# Reshaping a nanobody against acyl-CoA thioesterase

The starting design is a nanobody that rests its three CDR loops and part of its framework against an acyl-CoA thioesterase from Betaproteobacteria. All structures and binding outcomes here come from computation, not experiment.

Target sequence: MTDAQTGFESISGRHACEVQWGDCDPAGIIFYPTYFRWFDAATWAFFAAVGYGARRMRAEGLAMPLVSANCEFQRPAEQGDRCEVRSRIVRFGGKSFVVEHEVVREDGVVLARGSETRVWGKHIAGPGSPMKGQVIGEELKMLFQRRSG

Starting nanobody: EVQLLESGGGEVQPGGSLRLSCAASGFTLSSWVASWYRQAPGKQREWVSTINIAGNIGYAESVKGRFTISRDNAKNTLYLQMSSLRAEDTAVYYCATHEVLLGSDVNREAEIYWGQGTLVTVKP

Numbering is sequential along each chain. CDR3 lies along target Ala49 to Arg56, CDR2 meets target Met142 to Arg147, and CDR1 touches target Leu143. The framework engages target Glu138 and Glu139. This design is our first baseline.

## 1. A54Q + H98D

Problem: In CDR2, Ala54 rests against target Arg146 and Arg147. In CDR3, His98 hydrogen-bonds to the target's Val50 backbone. What do glutamine and aspartate do here?

Solution: The calculation strongly disfavors them and finds no reliable pose. Aspartate may sit poorly beside backbone carbonyls, though either change could be responsible.

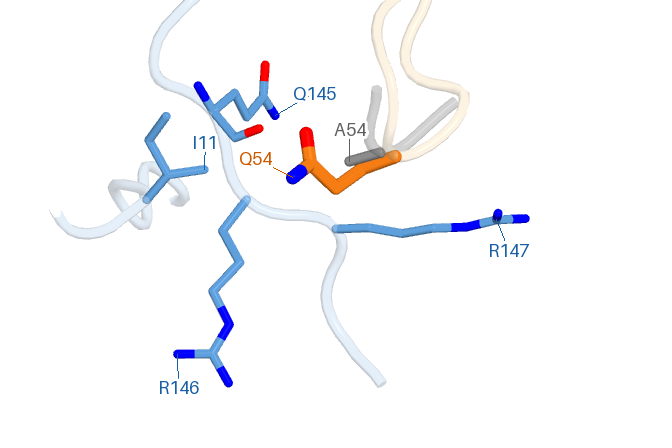
A54Q overlaid on the baseline pose, old side chain gray and new orange, with target Arg146 and Arg147 in blue. Throughout, dashed lines are the polar contacts of just the one model drawn; some don't hold up in repeat predictions, and the text doesn't count them.

## 2. G58K + Y59N

Problem: Gly58 and Tyr59 of CDR2 graze target Glu138, and Gly58 also brushes target Met142. Do lysine and asparagine suit this spot?

Solution: Predicted binding falls sharply, with no dependable placement. Lysine could complement the glutamate, but there may be no room for it.

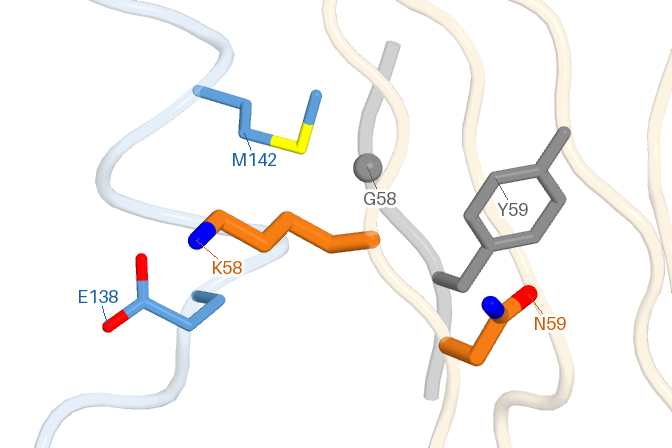
G58K + Y59N beside target Glu138 and Met142.

## 3. H98Q + E99R

Problem: His98 lies against target Val50 and Gly51, while its CDR3 neighbor Glu99 skims target Ala49. What follows from an amide and a charge reversal?

Solution: The pair is expected to enhance affinity and becomes the baseline. Gln98 hydrogen-bonds to the target's Gly51 backbone, Arg99 finds no lasting partner, and binder Lys64 loses its salt bridge to target Glu138. These contacts do not clearly explain the gain.

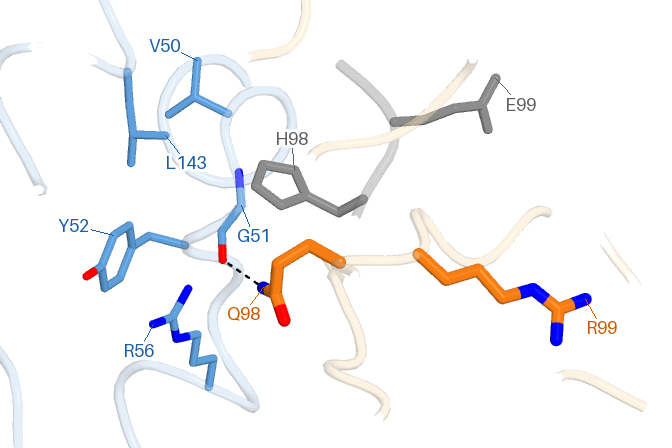
H98Q + E99R with target Val50, Gly51 and Arg56.

## 4. T50F + Q98D

Problem: Thr50 of CDR2 leans on target Met142, and Gln98 bonds to target Gly51. How do phenylalanine and aspartate compare?

Solution: The modelled interaction gets much weaker, and the pose becomes uncertain. The ring may crowd the methionine, and aspartate cannot donate a hydrogen bond as glutamine can.

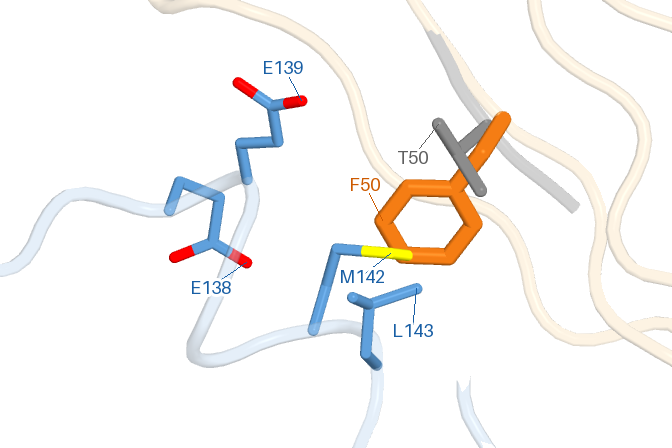
T50F overlaid on the baseline pose near target Met142 and Leu143.

## 5. G55A + A110Y

Problem: Gly55 of CDR2 brushes target Arg147, while Ala110 of CDR3 lightly touches target Ala48, Gly51, Gly53 and Arg55. What if both grow?

Solution: This is predicted to diminish binding greatly, leaving no convincing pose. Light contact may not mean spare room.

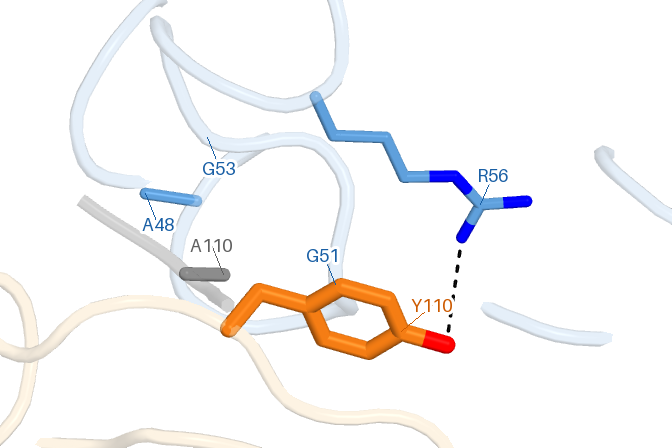
A110Y with target Ala48, Gly51 and Gly53.

## 6. A54D

Problem: Binder Ala54 now only grazes target Ile11 and Arg147. How does aspartate fare?

Solution: It is predicted to boost binding and is carried forward. Asp54 rests on target Ile11 and hydrogen-bonds to the target's Arg147 backbone, while binder Val100 gains contact with target Ala49. A short acid probably suits this loop by accepting a backbone hydrogen bond near positively charged arginines.

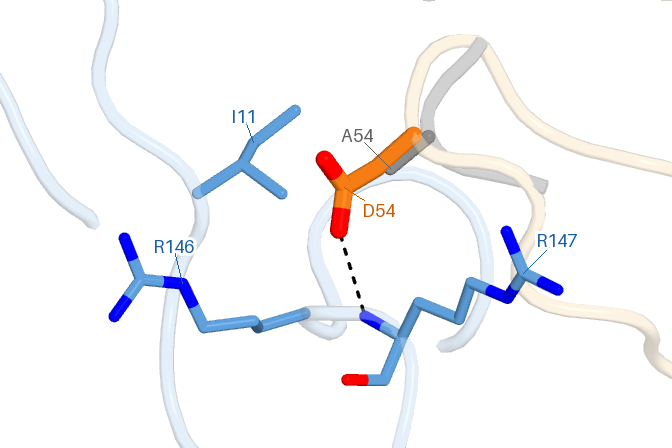
A54D with target Ile11, Arg146 and Arg147.

## 7. R99E + E109S

Problem: In CDR3, Arg99 has no steady partner, while Glu109 lies against target Ala54 and Arg55, bonding to the latter's backbone. What do glutamate and serine bring?

Solution: They are expected to reduce affinity markedly. Glu99 only skims target Ala48, and Ser109 hardly reaches the old partners. Serine may be too short to keep the bond, though the charge reversal could also matter.

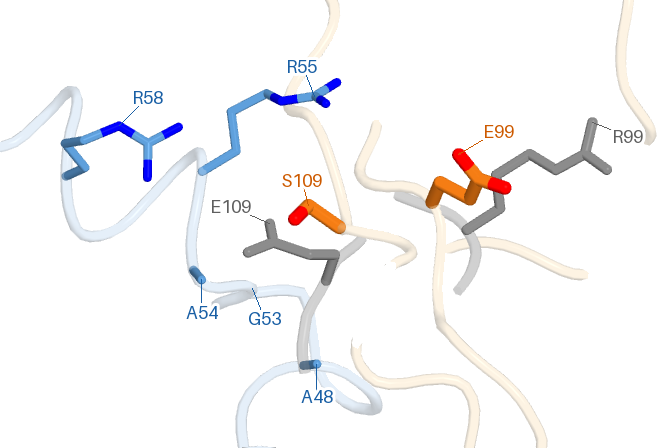
R99E + E109S with target Ala48, Ala54 and Arg55.

## 8. Q98H + I112D

Problem: Gln98 bonds to target Gly51, and Ile112 of CDR3 just reaches target Arg56. What happens when histidine returns alongside an aspartate?

Solution: The modelled interaction gets stronger, and both changes join the baseline. His98 hydrogen-bonds to target Arg56, and Asp112 settles against that arginine. Binder Arg45 gains a salt bridge to target Glu60, and binder Ile53 meets target Ala49. Charge complementarity plausibly helps, but neither change is tested alone.

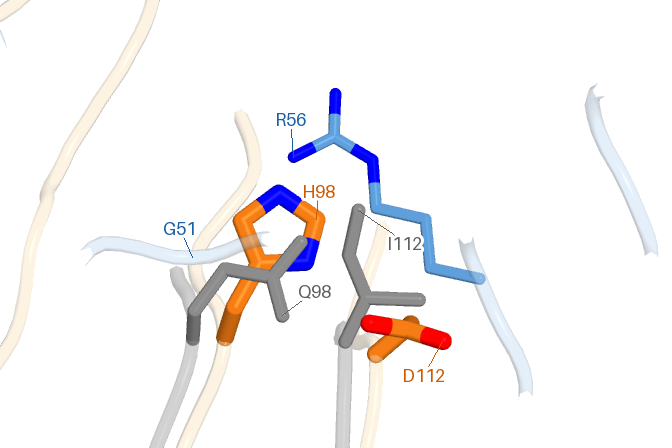
Q98H + I112D with target Gly51 and Arg56.

## 9. H98L + R108K

Problem: His98 bonds to target Arg56. Arg108 of CDR3 lies on target Trp44 and shares a backbone hydrogen bond with target Ala54. How do leucine and lysine perform?

Solution: The calculation strongly disfavors them. Leu98 keeps only target Gly51, Lys108 merely brushes target Ala48, and the bridge to target Glu60 disappears. New contacts from binder Val106 and Glu109 apparently cannot offset the losses.

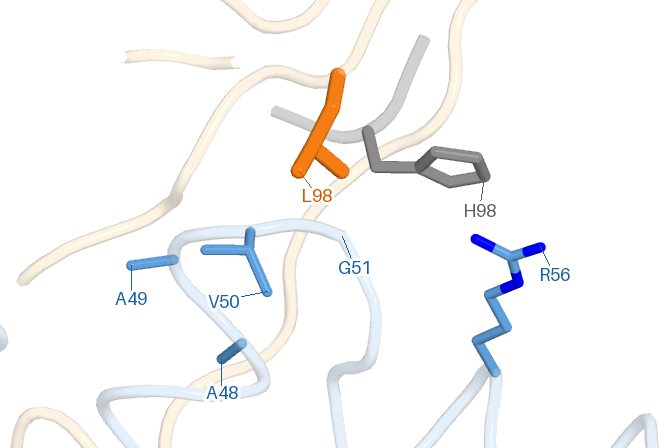
H98L with target Gly51 and Arg56.

## 10. N52M + H98Q

Problem: Asn52 of CDR2 hydrogen-bonds to the backbone of target Met142, Leu143 and Gln145, while His98 engages target Arg56. What about methionine and glutamine?

Solution: Expected affinity drops steeply, and no trustworthy pose emerges. Glutamine was tolerated earlier, before Asp112 arrived, so suspicion falls tentatively on methionine, which cannot reproduce those backbone bonds.

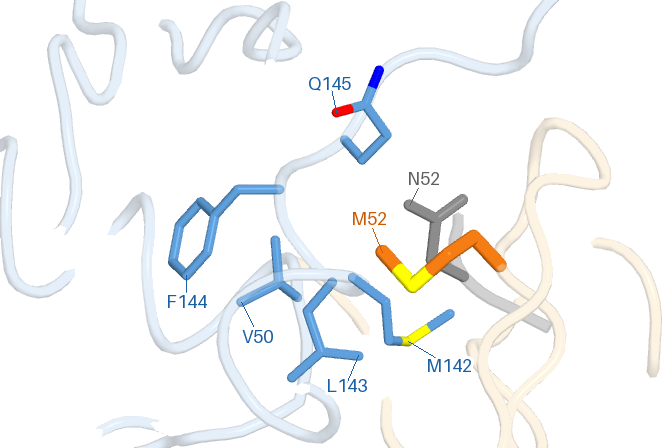
N52M overlaid on the baseline pose near target Met142, Leu143 and Gln145.

## 11. T50W + N56D

Problem: Thr50 touches target Met142, and Asn56 of CDR2 bonds to that residue's backbone. Where do tryptophan and aspartate take us?

Solution: The variant is heavily disfavored by the calculation, with no settled pose. Tryptophan may be too bulky, and aspartate removes a hydrogen-bond donor.

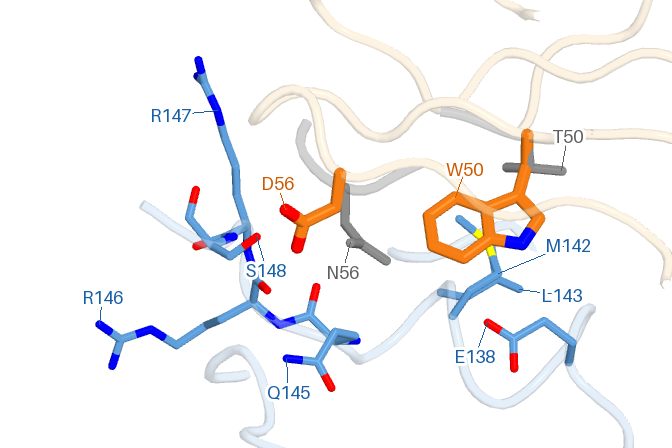
T50W + N56D overlaid on the baseline pose near target Met142 and Gln145.

## 12. G55Y

Problem: Binder Gly55 makes only glancing contact with target Arg147. What does tyrosine do?

Solution: It is predicted to diminish binding severely, and the nanobody cannot be placed reliably. The loop may need glycine's small size or backbone flexibility, which would also fit variant 5.

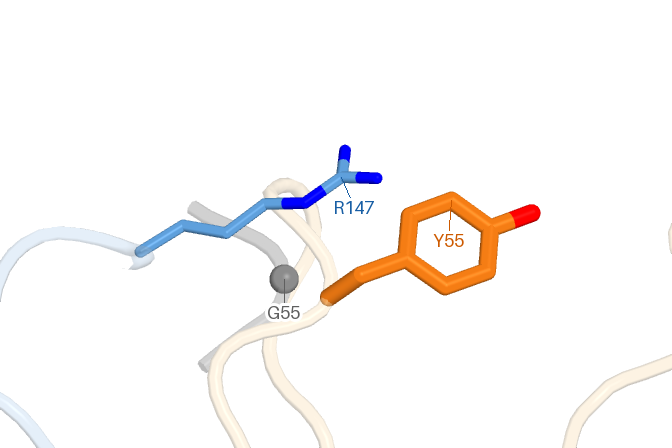
G55Y overlaid on the baseline pose beside target Arg147.

## 13. V33F

Problem: Val33 of CDR1 sits against target Val50. How does a larger hydrophobic side chain fare?

Solution: The modelled interaction gets far weaker, without a credible pose. The space probably fits valine but not an aromatic ring.

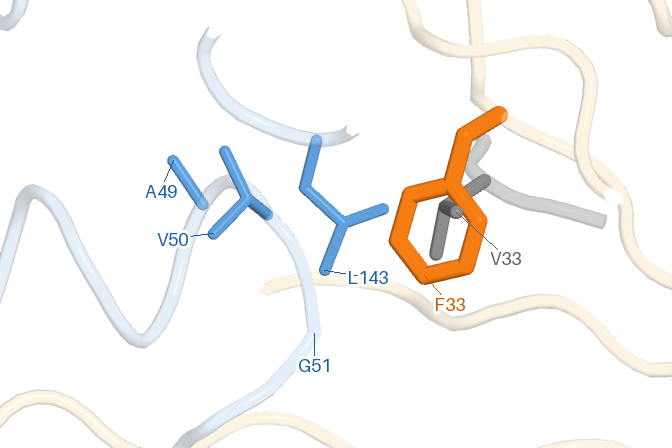
V33F with target Val50 and Leu143.

## 14. G58F

Problem: Binder Gly58 skims target Met142. What comes of placing phenylalanine beside that methionine?

Solution: The change is expected to reduce affinity greatly, and placement becomes unreliable. As with lysine earlier, crowding is a plausible cause.

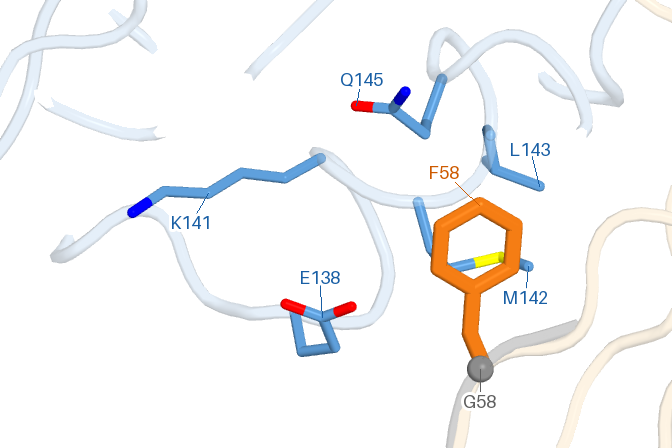
G58F overlaid on the baseline pose near target Glu138 and Met142.

## 15. N52H + D54W

Problem: Asn52 bonds to the backbone around target Leu143, and Asp54 to that of target Arg147. What if both become rings?

Solution: Predicted binding is much weaker, and the pose shifts. His52 touches target Leu143 and Trp54 touches target Ile11 and Arg146, but neither keeps its hydrogen bonds. Binder Trp47 and Ile53 lose contacts, although Asn56 gains a backbone bond to target Gln145. Bulk seems a poor substitute for short polar groups.

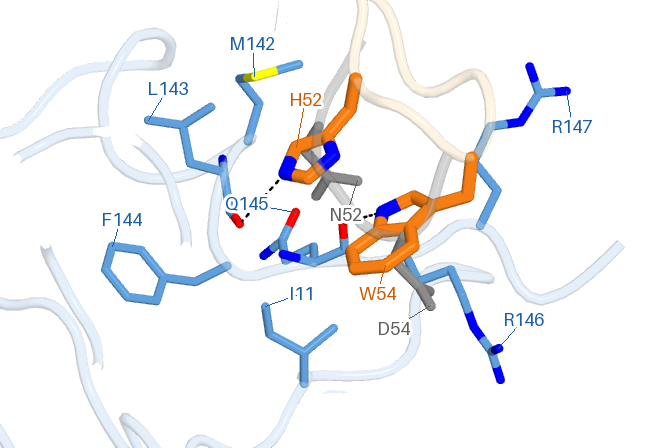
N52H + D54W with target Ile11, Leu143 and Arg146.

## 16. I53T + I57T

Problem: In CDR2, Ile53 nestles against target Ile11 and Ala49, while Ile57 grazes target Met142. How do threonines compare?

Solution: The calculation strongly disfavors them and yields no firm pose. Reduced hydrophobic contact at binder position 53 is a reasonable guess, though the changes are not separated.

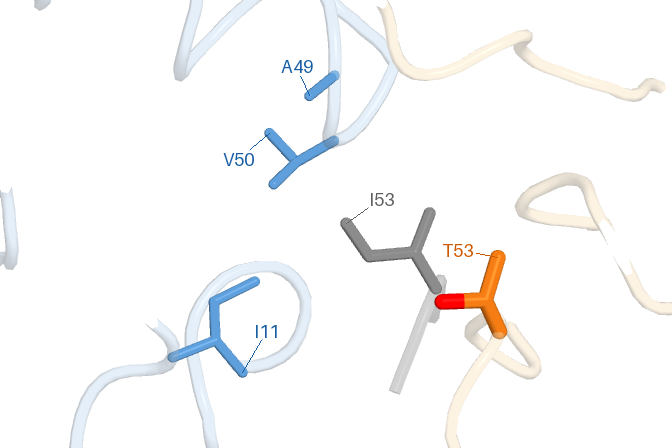
I53T overlaid on the baseline pose near target Ile11 and Ala49.

## 17. V100M + R108L

Problem: In CDR3, Val100 rests on target Ala49, and Arg108 on target Trp44. What do methionine and leucine offer?

Solution: The modelled interaction weakens drastically, with no clear placement. Methionine may be too long, or leucine may miss arginine's favorable contact with the aromatic ring.

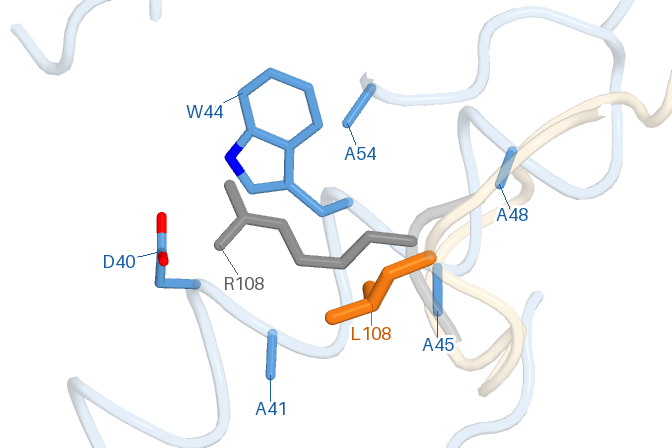
R108L overlaid on the baseline pose near target Trp44 and Ala54.

## What this target wants

Variant 8 is the best design overall, differing from the start by A54D + E99R + I112D. Its predicted binding is far stronger, and its interface is modelled with confidence.

Final nanobody: EVQLLESGGGEVQPGGSLRLSCAASGFTLSSWVASWYRQAPGKQREWVSTINIDGNIGYAESVKGRFTISRDNAKNTLYLQMSSLRAEDTAVYYCATHRVLLGSDVNREAEDYWGQGTLVTVKP

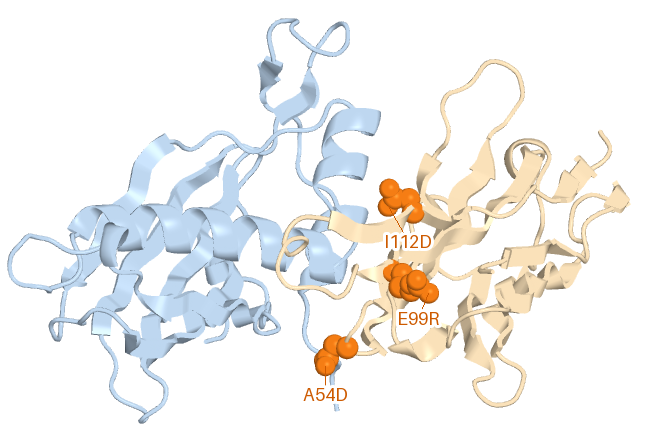
The final complex, with the target pale blue, the binder pale orange and side chains that differ from the start as orange spheres.

In CDR2, the predictions favor short polar side chains, Asn52, Asp54 and Asn56, that bond to the target backbone from Met142 to Arg147. Around target Arg56 they favor binder His98 together with acidic Asp112. Binder Arg108 and Glu109 supply long side chains against target Trp44 and Arg55, while Arg99 is retained without a clear role.

Compact binder residues Val33, Thr50, Ile53 and Val100 cover the target's hydrophobic spots. Framework Tyr37, Arg45 and Trp47 add a hydrogen-bonding ring, a positive charge and an aromatic surface near the target's glutamates.

The predictions argue against aromatic bulk at binder Val33, Gly55 and Gly58. Less directly, because the changes come in pairs, they also disfavor rings at binder position 50, aspartate or leucine at 98, and replacing the side chains that hydrogen-bond to the target backbone in the final design.